The target was the BH0294 protein of Halalkalibacterium halodurans.

Target sequence: MIRSYFLKPQYDVGLSVADSTFDQYFFPTNHIEEARKWLPLGQPIFLGTFRMFIEDEPLFDRVYIDSIDSFWFGMLSALEALQTETEASFPFTYQPFDFQLKRNEQTLTLLLSHDSSELERCAVPLSTMNMLLTGAEEFFQDCHAIGLTVIDAEYQEITQRIERLKK

Starting minibinder, the first reference: MKNYRKIVQEKLNKMENGEPVNFPQIDYPQEGEVLSEEEREDIIELLEVMADAMDYLAEKRGGEQYERQARRYRRAAEQIRNSRQ

Nothing was measured in a lab: every structure and every effect below was a computer prediction.

The first mutant changed binder valine 21 to glutamate, glutamine 65 to asparagine and arginine 72 to methionine. On the target, the valine's backbone had hydrogen-bonded to Gln95, the glutamine had met Pro91, and the arginine had formed salt bridges with Asp69 and Glu154. Predicted affinity held level, so the reference stayed. The methionine gave up those bridges but still lay against target Val150, suggesting that the charge was dispensable.

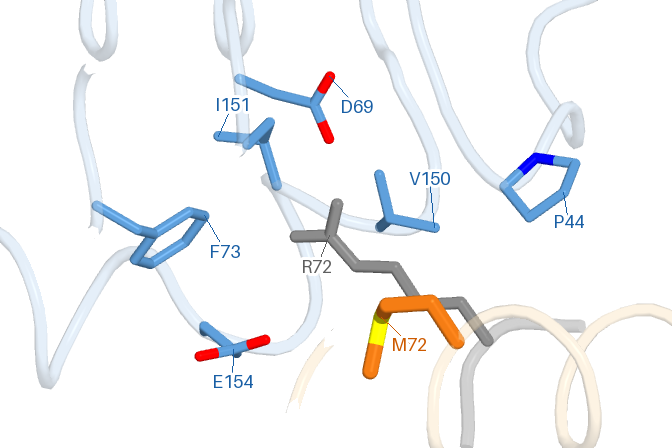
Arginine 72 (gray) to methionine (orange), with target residues including Asp69, Val150 and Glu154 in blue. Here and below, any dashes link polar atoms that lie close in one sampled model; a bond that most other predictions lack is treated as absent in the text.

Next came glutamate 64 to arginine and tyrosine 66 to isoleucine, in the binder's third helix. The glutamate had engaged target Ser77 and Arg161, the tyrosine Pro91 through Thr93. Predicted affinity was about the same. The arginine found no lasting partner, while the isoleucine preserved packing against target Pro91 and Thr93, which may have sufficed.

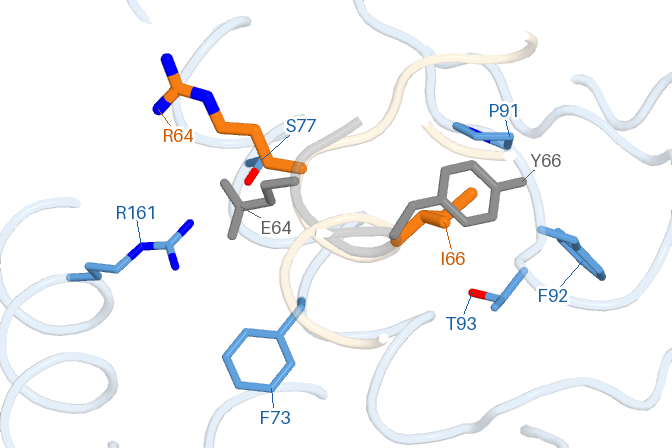
Tyrosine 66 to isoleucine and glutamate 64 to arginine, near target Ser77, Pro91, Thr93 and Arg161.

Tyrosine 4 to phenylalanine altered a position outside the interface, and tyrosine 28 to phenylalanine a loop residue lying along target Gly42 through Pro44. Together they left predicted affinity steady. The new ring at 28 kept those contacts and added target Pro40, so the hydroxyl seemed unnecessary.

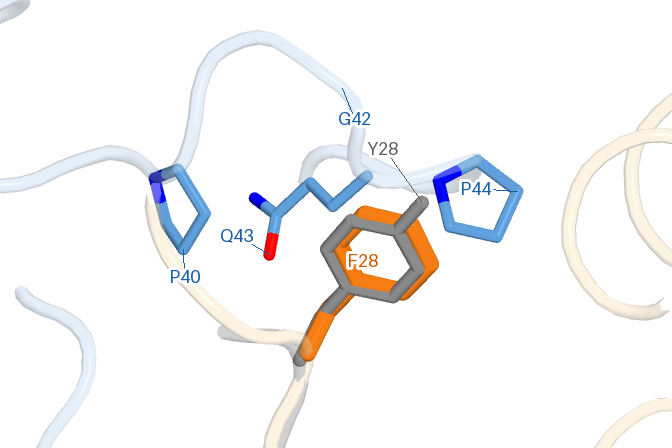
Tyrosine 28 to phenylalanine, beside target Pro40, Gly42, Gln43 and Pro44.

Another mutant combined methionine 15 to alanine, glutamine 69 to tryptophan and tyrosine 73 to valine. The methionine, in the first helix, had covered target Tyr94 through Pro96; the others had met Pro44, with the tyrosine also hydrogen-bonding to Tyr94. Predicted affinity fell sharply. The tryptophan found new packing, but the alanine lost contact and the valine could not supply the hydrogen bond, probably loosening the hold around target Tyr94.

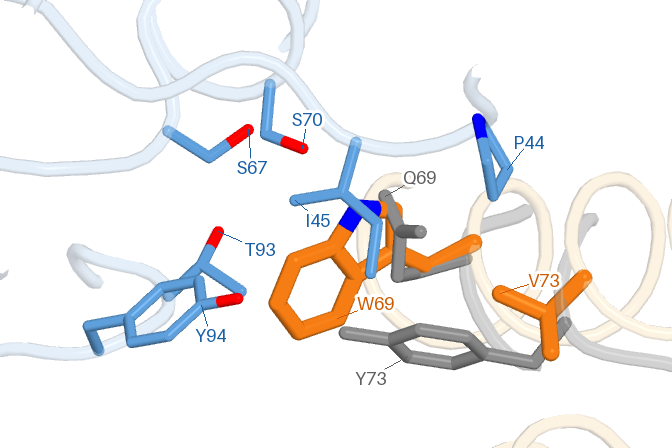
Glutamine 69 to tryptophan and tyrosine 73 to valine, near target Pro44, Ile45 and Tyr94.

Methionine 15 to histidine and tyrosine 28 to serine replaced the side chains resting on the target's Tyr94 and Gly42 loops. The result was a predicted loss. Both replacements only grazed the target, suggesting that these positions needed substantial nonpolar surface.

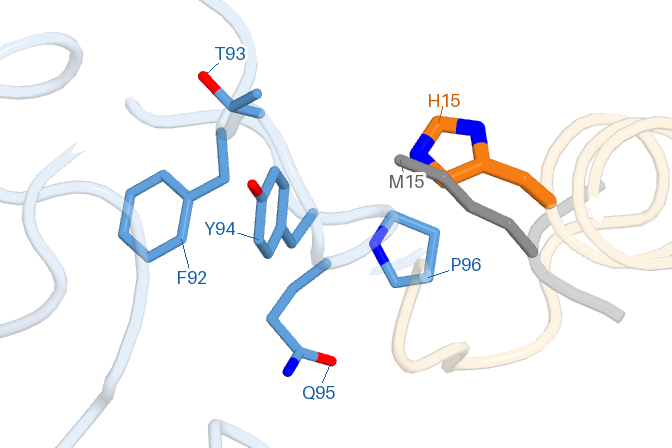
Methionine 15 to histidine, beside target Phe92 through Pro96.

Glutamate 19 to aspartate, tyrosine 28 to arginine and arginine 68 to histidine followed. The glutamate had brushed target Pro96, the tyrosine had lined Gly42 through Pro44, and the arginine had engaged Phe73 and Glu154. Predicted affinity was far lower. Binder Arg28 reached only target Gly42, and the histidine made no salt bridge; either change could have contributed.

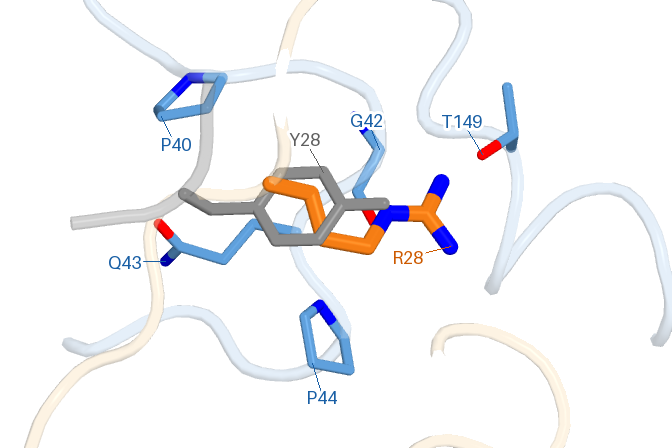
Tyrosine 28 to arginine, near target Pro40, Gly42 and Pro44.

The next mutations were glutamine 30 to glutamate, glutamine 69 to glutamate and arginine 72 to asparagine. The glutamines had touched target Pro40 and Pro44, and the arginine had bridged Asp69 and Glu154. Predicted affinity hardly moved. Binder Glu30 lost contact, but Glu69 hydrogen-bonded to target Ser67 and Ser70, perhaps compensating. The salt bridges from position 72 again looked expendable.

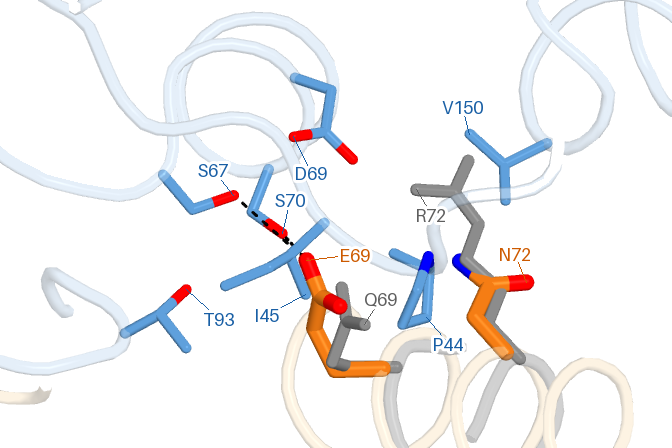
Glutamine 69 to glutamate and arginine 72 to asparagine, near target Ser67, Asp69, Ser70 and Val150.

Proline 29 to tyrosine came with methionine 54 to lysine and glutamate 64 to valine. The proline had skimmed target Pro40, the second-helix methionine had leaned on Tyr94, and the glutamate had paired with Arg161. A large predicted loss followed. The lysine hydrogen-bonded to the backbone of target Thr93 instead of packing against Tyr94. Because losing the glutamate's contacts had been tolerated earlier, the charge at 54 was a likely cause.

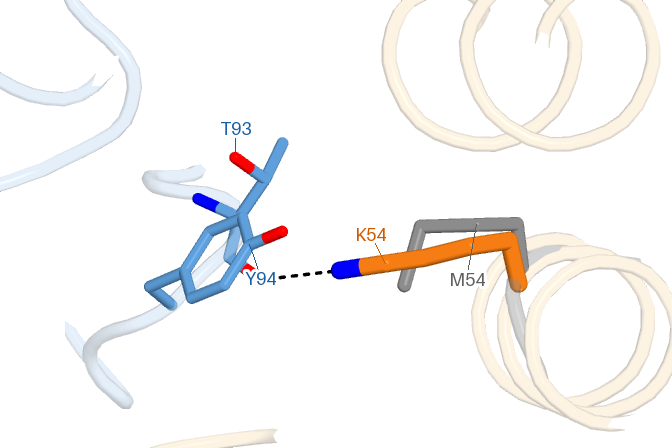
Methionine 54 to lysine, beside target Thr93 and Tyr94.

Then came glutamine 25 to lysine, glutamine 30 to phenylalanine and arginine 75 to leucine. The first glutamine had met target Tyr11 and Asp12, the second Pro40, and the arginine nothing consistently. Predicted affinity rose, and this mutant became the reference. The lysine bonded to the backbone of target Pro9, while the phenylalanine spread across Lys37 through Pro40. That broader packing plausibly helped, though no mutation was tested alone.

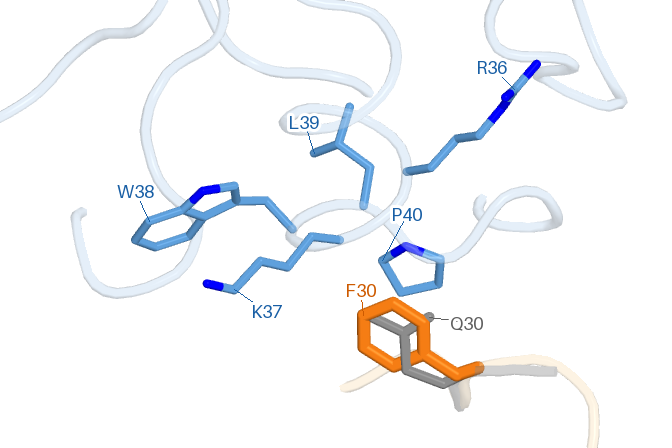
Glutamine 30 to phenylalanine, along target Arg36 through Pro40.

Phenylalanine 30 to isoleucine replaced that ring, and arginine 68 to valine replaced a partner of target Phe73 and Glu154. Predicted affinity fell. The isoleucine reached only target Pro40, and the valine scarcely met Glu154, so these branched side chains were probably too short.

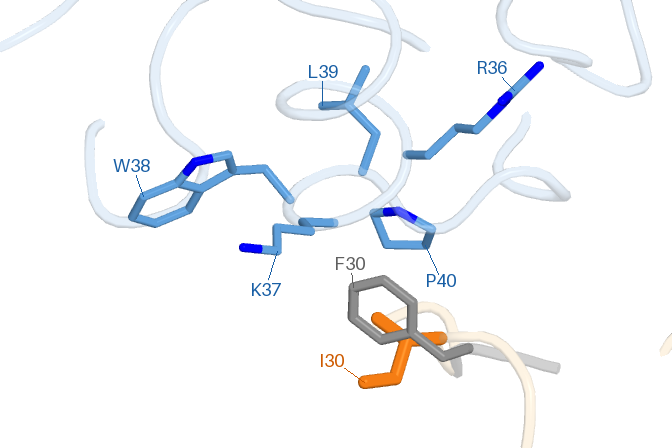
Phenylalanine 30 to isoleucine, along target Arg36 through Pro40.

Glutamate 19 to aspartate returned, with arginine 61 to alanine and tyrosine 66 to tryptophan. The glutamate had been peripheral, the arginine had bonded to target Gln95, Phe97 and Asp98, and the tyrosine had covered Pro91 and Thr93. No clear predicted change emerged. The alanine lost contact, while the tryptophan kept the packing and bonded to target Thr93's backbone. Either the arginine mattered little or the tryptophan compensated.

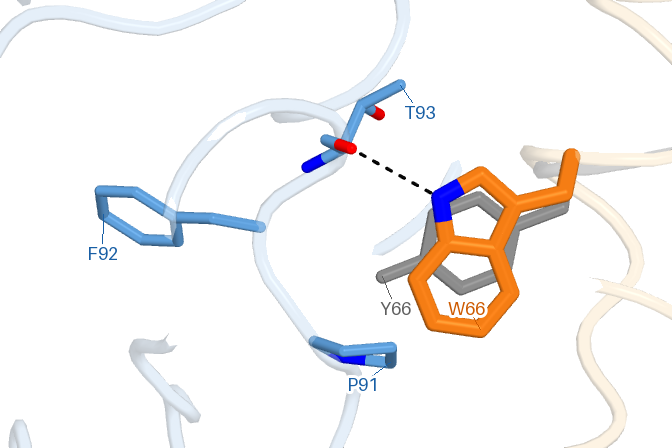
Tyrosine 66 to tryptophan, beside target Pro91, Phe92 and Thr93.

Phenylalanine 23 to tryptophan was paired with arginine 72 to leucine. The loop phenylalanine had rested on target Tyr94, and the arginine on Val150 while bridging Asp69 and Glu154. The pair brought a predicted gain and was carried into the reference. The tryptophan added a hydrogen bond to target Tyr94's backbone, which a phenyl ring cannot donate, and the leucine retained Val150. Either the added bond or the nonpolar match could have helped.

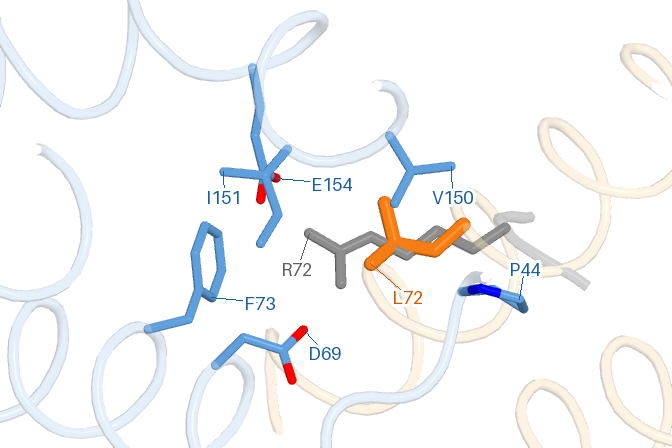
Arginine 72 to leucine, near target Asp69, Val150 and Glu154.

The following mutant changed valine 21 to threonine, glutamate 64 to serine and alanine 76 to leucine. Their target partners had been Gln95, Ser77 with Arg161, and Pro44, respectively. Predicted affinity was lower. Only the serine lost its partners, a loss tolerated before, so these contacts did not readily explain the result. Packing also slipped at binder Pro20, Ile26 and Tyr28.

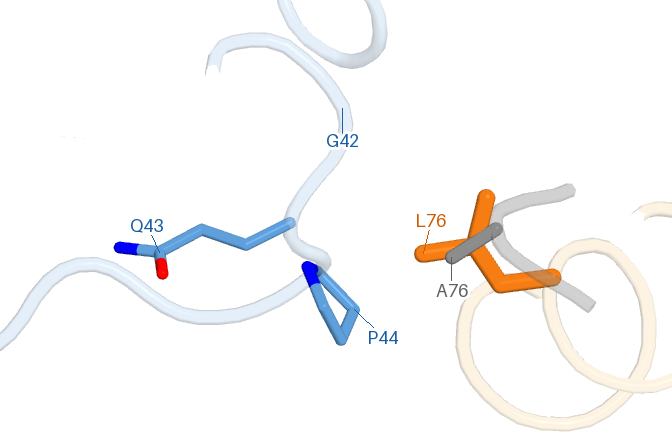
Alanine 76 to leucine, beside target Gly42, Gln43 and Pro44.

Methionine 15 to phenylalanine and tyrosine 66 to phenylalanine altered residues lying along the target's Pro91 to Pro96 stretch. Predicted affinity stayed much as it was. Both rings maintained the packing, which apparently mattered more than the tyrosine's lost hydrogen bond to target Phe92.

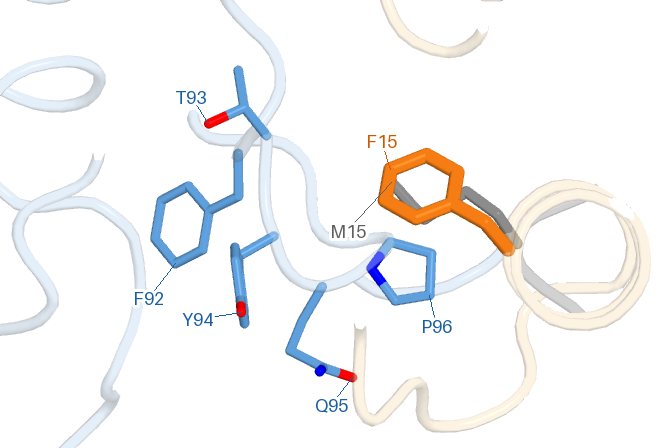
Methionine 15 to phenylalanine, beside target Phe92 through Pro96.

Isoleucine 26 to methionine and leucine 72 to phenylalanine changed the partners of target Ile45 and Val150. This gave a predicted loss, and the reference stood. The methionine shifted to target Pro44, while the phenylalanine added Pro44, Phe73 and Glu154. Binder Pro20 and Tyr28 lost contacts, hinting that the new packing had disturbed the loop.

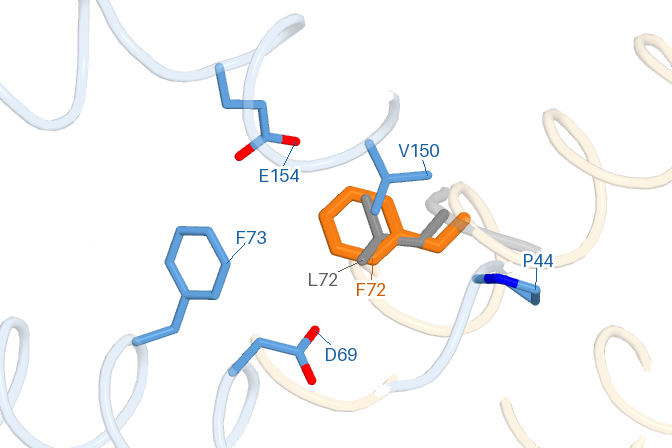
Leucine 72 to phenylalanine, near target Pro44, Phe73, Val150 and Glu154.

The best design, with far higher predicted affinity than the start, carried glutamine 25 to lysine, glutamine 30 to phenylalanine, arginine 75 to leucine, phenylalanine 23 to tryptophan and arginine 72 to leucine.

Final sequence: MKNYRKIVQEKLNKMENGEPVNWPKIDYPFEGEVLSEEEREDIIELLEVMADAMDYLAEKRGGEQYERQARLYRLAAEQIRNSRQ

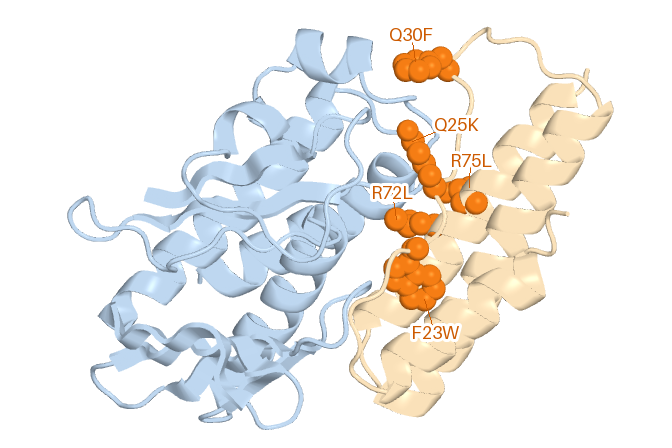
The final complex, with the target pale blue, the binder pale orange and the mutated side chains as orange spheres.

Although mutations were always tested in groups, the predictions favored covering this target's loops with large, mostly nonpolar side chains. That meant methionine or phenylalanine at binder position 15 and tryptophan at 23 around target Tyr94, plus aromatic rings at 28 and 30 along target Trp38 through Gln43. In the binder's third helix, they favored keeping Arg68 against target Glu154 and Tyr73 against target Pro44 and Tyr94, with leucines at 72 and 75 beside target Val150. Binder position 66 accepted several bulky side chains, and the salt bridges from 61, 64 and 72 appeared optional. The predictions argued against small or polar replacements at 15, losing the rings at 28, 30 or 73, shortening 68, placing lysine at 54, and possibly adding bulk at 72 or 76.